The target is a plasmid replication protein C C-terminal domain-containing protein from Microvirga.

Target sequence: MILEACPTLSDYPEPIEDVSDIVAAGRYLRGSLGANESAWNEAVAEIGLVRAAVTVIYVLQLYDDDVSSGEGRIKNPGGYFRAMARLVKAGKIDLSVELLAMRRRRMS

Starting binder sequence: MSKTMFNLVAALIIQENAEKFLKENPGKTMEEKKKEFVEEGKKKHAKELAKLSKEQQKKVVKMAKQMIEILN

Co-folded model of the target and the binder:
């Protein structure tokens, strides 16, 4: 498995091969963000299970990058997740575009 | 593109298409929805699918069926 854009997924112990795996990874990794069940349920209601799970994965990678850089821009990753889900709902963020941009940054 | 990145991006695209399909096709059985969504996707996106490997095409079909089940 190549995790070039989202190296944090290497800490997730199961392979991510299909939609069920994506949802399971999102549910599991939510705890790493400190996002409570309410935040997860709200995101699922707004953007659906799959987008909610991908949002968890994306935010977790942003948070890990922020910690590793020492910049500390993300002080509340659970709150950041809620805000990101709202932007996705509003159409202001396209998760596909963001994932591909993240991959591009890491491959340069 | 890595396999994981392909899977994440494919799932997002398939979710969007499945949401539209389900809204437009109420009242059908689960099996009808899965079969028809896959067939519609193959026709509508034939050019894009032809660019994918056989393995990737098989995975997209599997994910489309899963998406209908999850979103239904």
């Amino acid at each position: 498995m190549i995790l070039e854009a989202c190296p944090t997924l290497s800490d997730y112990p199961e392979p991510i091969e299909d939609v069920s795996d994506i949802v399971a990874a999102g549910r599991y990794l939510r705890g790493s963000l400190g996002a409570n069940e309410s935040a997860w349920n709200e995101a699922v209601a707004e953007i659906g299970l799959v987008r909610a799970a991908v949002t968890v994965i994306y935010v977790l990678q942003l948070y890990d990058d922020d910690v590793s850089s020492g910049e500390g821009r993300i002080k509340n990753p659970g709150g950041y997740f809620r805000a990101m889900a709202r932007l996705v709902k509003a159409g202001k963020i396209d998760l596909s575009v963001e994932l591909l941009a993240m991959r591009r940054r890491r491959m340069s | 593109m890595s396999k994981t990145m392909f899977n994440l991006v494919a799932a997002l695209i398939i979710q969007e298409n499945a949401e539209k399909f389900l809204k437009e096709n109420p009242g059908k059985t689960m099996e009808e929805k899965k079969k028809e969504f896959v067939e519609e996707g193959k026709k509508k996106h034939a050019k894009e699918l032809a660019k994918l490997s056989k393995e990737q095409q098989k995975k997209v079909v599997k994910m489309a069926k899963q998406m209908i089940e999850i979103l239904n």

All structures and binding outcomes here are computed predictions, with no experiment behind them.

The first candidate swaps the binder's valine 9 to leucine and is classed as neutral for predicted affinity. Val9, in helix 1, packs against the target's Leu100, and the longer leucine also reaches Ser96 and Leu99. The wider contact brings no clear benefit, so the starting design remains the reference for comparison.

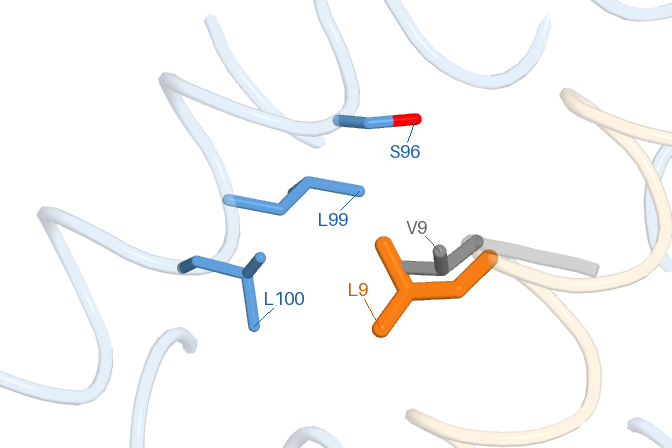
Valine 9 to leucine, with the old side chain gray, the new one orange, and target Ser96, Leu99 and Leu100 blue. Only one of the repeated predictions is pictured each time, with dashes for its possible hydrogen bonds; the text follows the consensus of the predictions, so the two can differ.

The next candidate swaps methionine 5 to alanine and glutamine 66 to arginine. Its predicted affinity is lower than the reference's. Met5 lies against the target's Leu99 and Arg103, while Gln66, in helix 3, hydrogen-bonds to target Asp18 and the Val19 backbone. The variant cannot be placed reliably, and either the lost nonpolar bulk or the altered hydrogen bonding could be responsible.

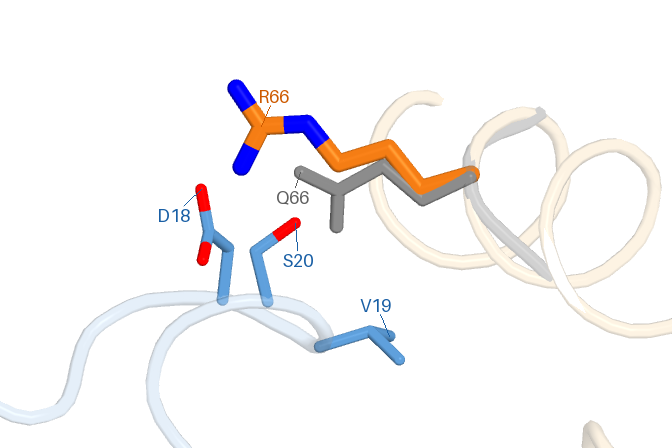
Glutamine 66 to arginine, overlaid on the earlier pose, with target Asp18, Val19 and Ser20.

Computationally, the binder carrying threonine 4 to isoleucine and lysine 33 to leucine binds comparably to the reference. Either residue at position 4 only grazes the target's Leu9 and Ile16, and position 33, in helix 2, makes no lasting contact. A salt bridge appears between binder Lys59 and target Glu17, but the reference stands.

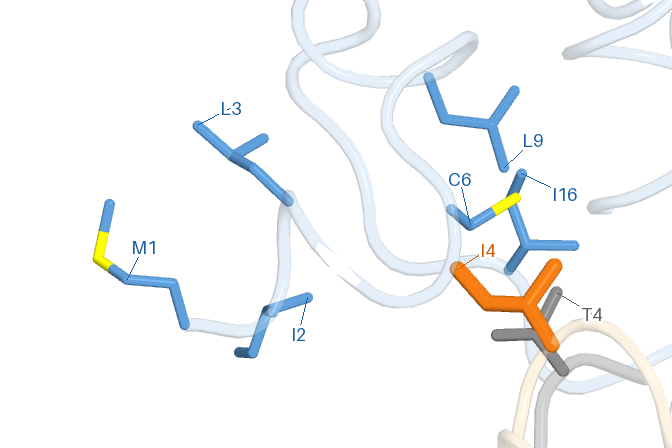
Threonine 4 to isoleucine, near target residues including Ile2, Leu9 and Ile16.

Swapping leucine 12 to glutamate sharply decreases predicted affinity. Leu12, in helix 1, nestles among the target's Arg51, Val54, Leu95 and Ser96, and with glutamate no dependable binding arrangement emerges. Burying a carboxylate means stripping away its water, a cost that the nearby arginine apparently cannot repay.

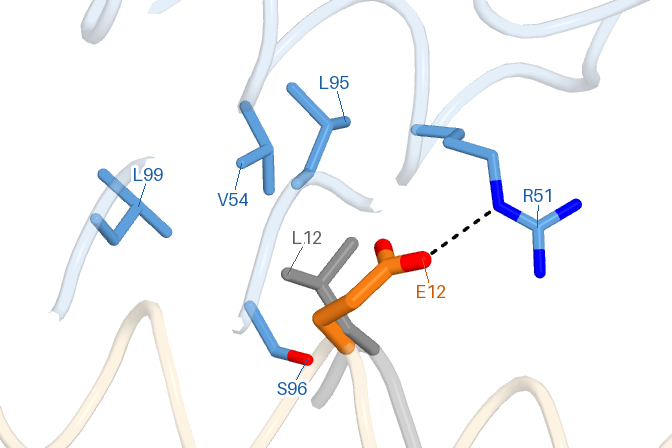
Leucine 12 to glutamate, with target Arg51, Val54, Leu95, Ser96 and Leu99.

The candidate combining methionine 5 to aspartate with leucine 12 to glutamate is classed as strongly reducing predicted affinity. Both swaps put charge where helix 1 had nonpolar packing, and the binder's placement is again uncertain. Since Glu12 is so damaging alone, we learn little about Asp5.

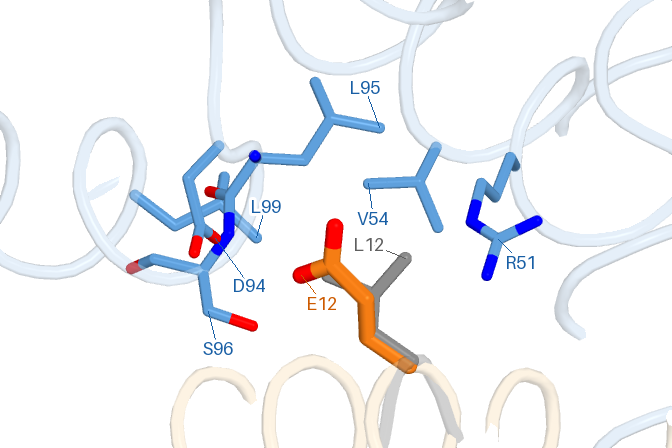
Leucine 12 to glutamate, overlaid on the earlier pose, near target Arg51, Val54 and Leu95.

For methionine 1 to tyrosine, predicted affinity is similar to the reference's. Met1, at the binder's tip, only brushes the target's Leu100 and Arg103, and tyrosine settles against nothing, so there is probably little to lose here. Binder Gln15 gains contact with target Val50, but the swap is not kept.

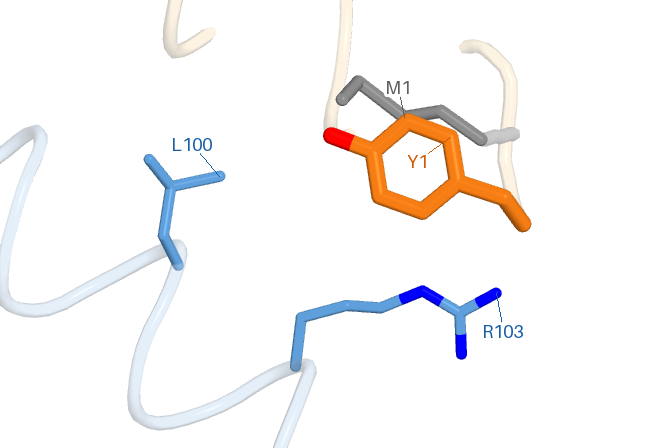
Methionine 1 to tyrosine, with the old binder overlaid on the new pose, near target Leu100 and Arg103.

In the model, the candidate with leucine 8 to tyrosine binds less favorably than the reference. Leu8, in helix 1, fits against the target's Ile22, Ile57 and Leu99, whereas the tyrosine variant finds no convincing position. A rigid ring with a polar hydroxyl is probably a poor match for this aliphatic pocket.

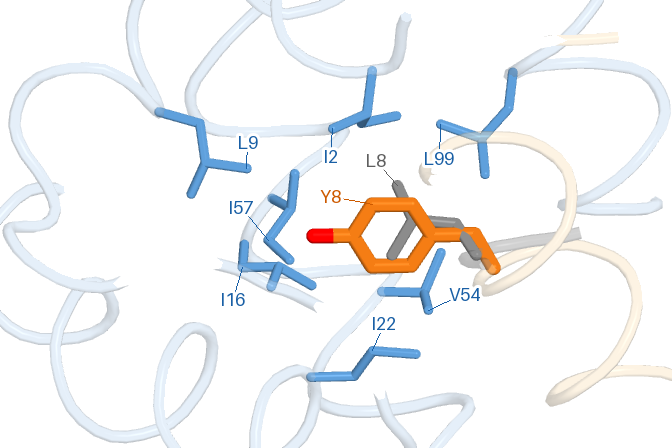
Leucine 8 to tyrosine, among target residues including Ile22, Val54, Ile57 and Leu99.

Introducing glutamine 15 to tryptophan and glutamate 19 to phenylalanine decreases predicted affinity. Binder Gln15 hydrogen-bonds to the backbone of target Ile47 and Arg51, and Glu19 forms a salt bridge with Arg51. Tryptophan rests on Val50 and Arg51 without those bonds, and phenylalanine finds no steady partner. Packing seems a poor substitute for polar pairing here, though the two swaps cannot be judged separately.

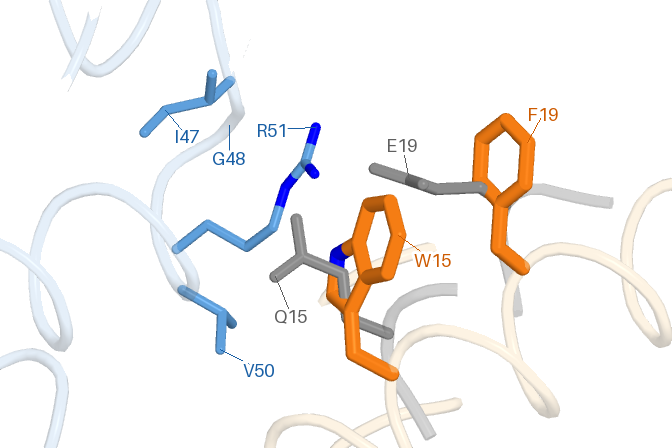
Glutamine 15 to tryptophan and glutamate 19 to phenylalanine, with target Ile47, Gly48, Val50 and Arg51.

Asparagine 7 to valine is classed as strongly enhancing predicted affinity. Asn7, in helix 1, hydrogen-bonds to the backbone of the target's Ile16 and Glu17. Valine gives up those bonds but packs against Glu17, Asp18 and Ile22. In helix 3, binder Lys59 gains a hydrogen bond to the target's Glu17 backbone, and Ile70 meets target Val50. A compact nonpolar group plausibly seats both helices better. This candidate becomes the reference.

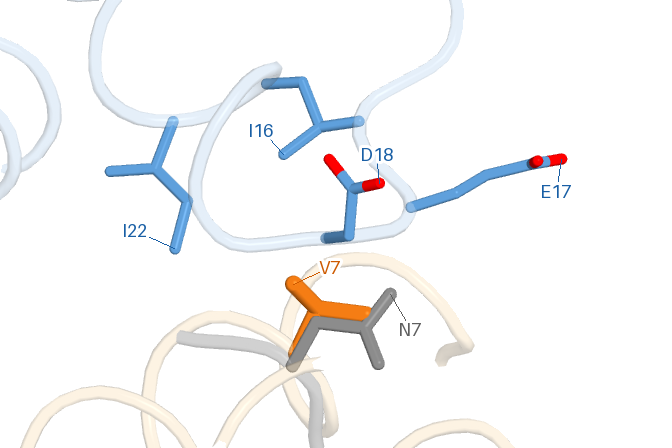
Asparagine 7 to valine, with target Ile16, Glu17, Asp18 and Ile22.

With alanine 11 to aspartate and leucine 12 to glutamate, predicted affinity is far lower than the new reference's. Ala11 lightly touches the target's Ile22 and Val50, and Leu12 sits against Val54, Leu95 and Ser96. The swaps point charges at this largely nonpolar surface, and no reliable complex results. Glu12 could explain the loss alone, leaving the effect of Asp11 unknown.

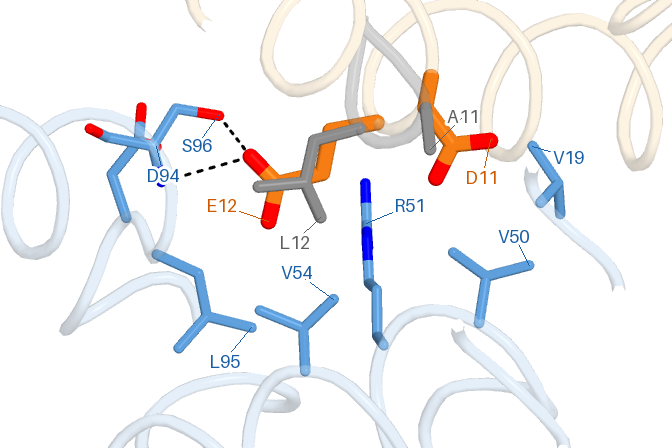
Alanine 11 to aspartate and leucine 12 to glutamate, near target Val50, Arg51, Val54 and Leu95.

Computationally, the binder carrying valine 9 to leucine and glutamate 16 to lysine binds more favorably than the reference. Binder Leu9 again extends contact from the target's Leu100 to Ser96 and Leu99, while position 16 only skims target Arg51 with either side chain. The leucine was neutral before Val7 arrived, and the lysine is never tried alone, so neither can take the credit. Both are carried forward in the new reference.

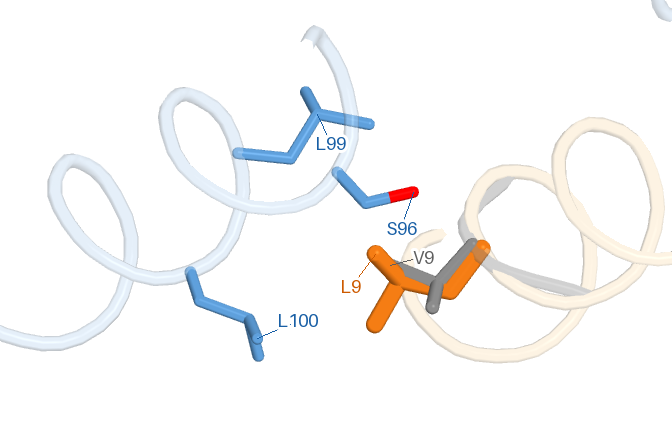
Valine 9 to leucine, with target Ser96, Leu99 and Leu100.

Swapping glutamine 66 to methionine greatly decreases predicted affinity. In the reference, Gln66 hydrogen-bonds to the target's Asp18, Ser20 and Val19 backbone. Methionine touches the same residues but has no amide to make these bonds. Contacts also vanish between binder Leu8 and target Ile57, and between binder Ile70 and target Val50. The amide probably anchors helix 3, which would also fit the earlier result with arginine.

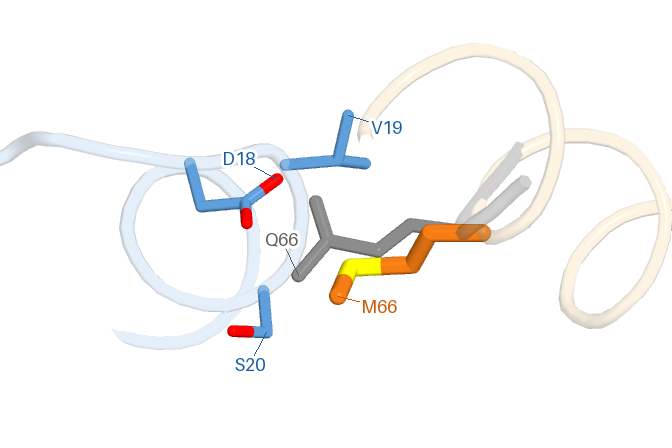
Glutamine 66 to methionine, with target Asp18, Val19 and Ser20.

The candidate with lysine 59 to leucine and asparagine 72 to threonine is classed as neutral for predicted affinity. Leucine loses the lysine's hydrogen bond to the target's Glu17 backbone, while binder Lys3 gains contact with Glu17. Position 72, at the chain's end, stays unengaged. The bond looks dispensable, and the reference is retained.

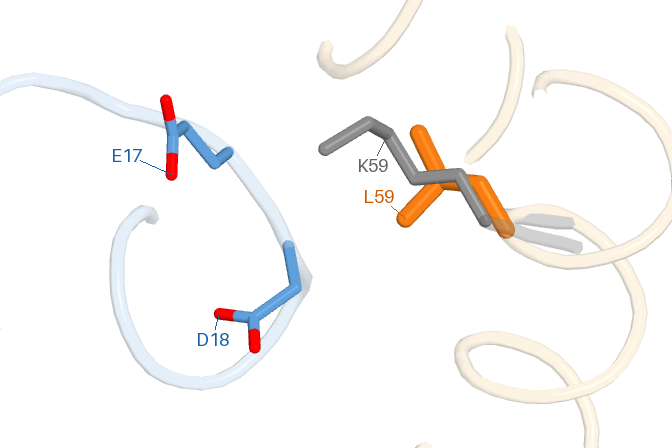
Lysine 59 to leucine, with target Glu17 and Asp18.

For glutamate 40 to aspartate, predicted affinity is similar to the reference's, which stays in place. The swap shortens a helix 2 side chain while keeping its charge, and neither version has a steady target contact.

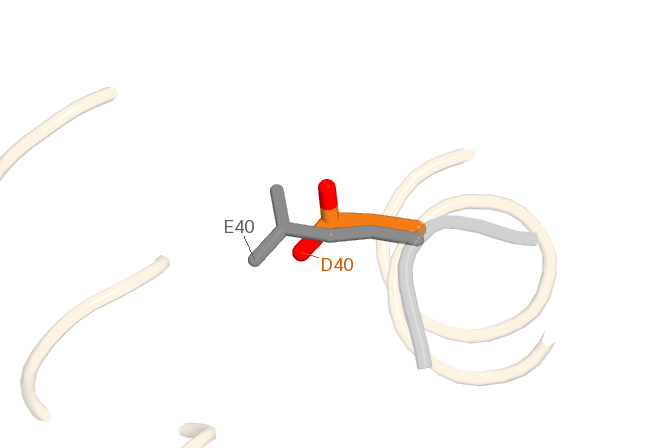
Glutamate 40 to aspartate, with no target residue close enough to draw.

In the model, the candidate with lysine 59 to leucine and methionine 67 to leucine binds less favorably than the reference. Position 59 again loses its hydrogen bond. Leu67 meets the target's Val19 and Val50 as methionine does, but binder Ile70 loses both, and binder Gln15 loses its bond to the target's Arg51 backbone. Since Leu59 was tolerated earlier, suspicion falls on Leu67, whose branched shape may shift helix 3, though it is not tested alone.

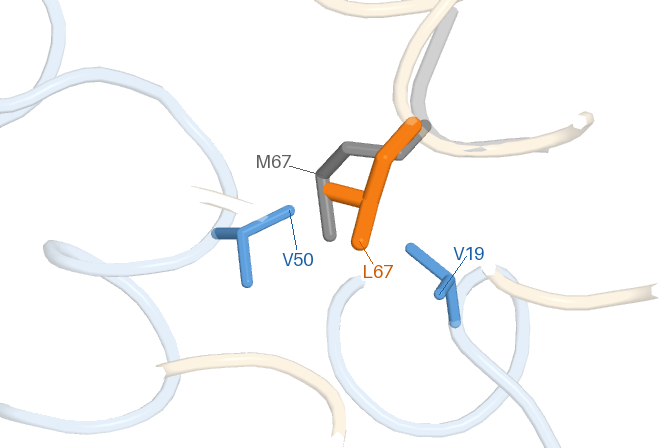
Methionine 67 to leucine, with target Val19 and Val50.

Introducing lysine 23 to alanine leaves predicted affinity essentially unchanged. Neither residue at this helix 1 position engages the target, so trimming the side chain removes no contact, and the reference stands.

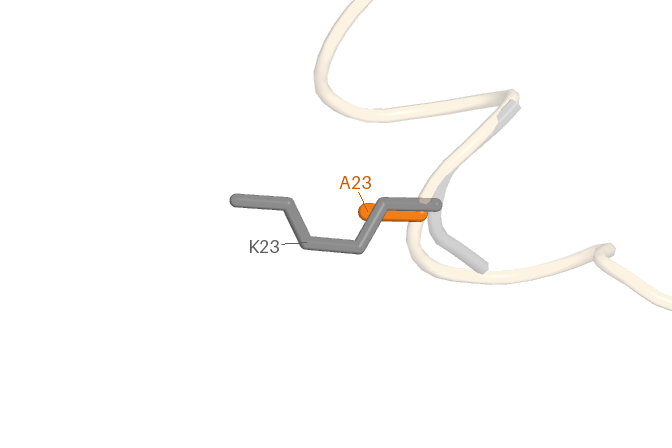
Lysine 23 to alanine, with no target residue close enough to draw.

The best design overall carries asparagine 7 to valine, valine 9 to leucine and glutamate 16 to lysine. It has a confidently modelled interface and is predicted to bind far better than the start.

Final binder sequence: MSKTMFVLLAALIIQKNAEKFLKENPGKTMEEKKKEFVEEGKKKHAKELAKLSKEQQKKVVKMAKQMIEILN

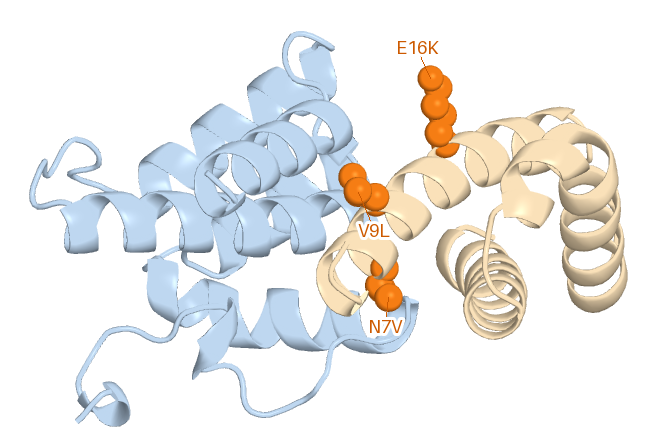
The whole final complex, with the target pale blue, the binder pale orange and the changed side chains as orange spheres.

For this target, the predictions favor an aliphatic face on binder helix 1: valine at 7 against target Ile22, leucine at 8 against Ile22 and Ile57, and leucine at 12 against Val54 and Leu95. Binder Met5 and Leu9 extend that face over target Leu99, though their individual contributions are less certain. In helix 3, binder Met63, Met67 and Ile70 cover the target's Val19, with the latter two also reaching Val50.

Around this packing, the predictions favor specific polar partners: above all binder Gln66 for target Asp18, Val19 and Ser20, and probably binder Gln15 and Glu19 for the region around target Arg51. They disfavor glutamate at 12, tyrosine at 8, methionine at 66, the aromatic pair at 15 and 19, and possibly leucine at 67. The swaps tried at the chain ends and at positions without steady contacts make little predicted difference.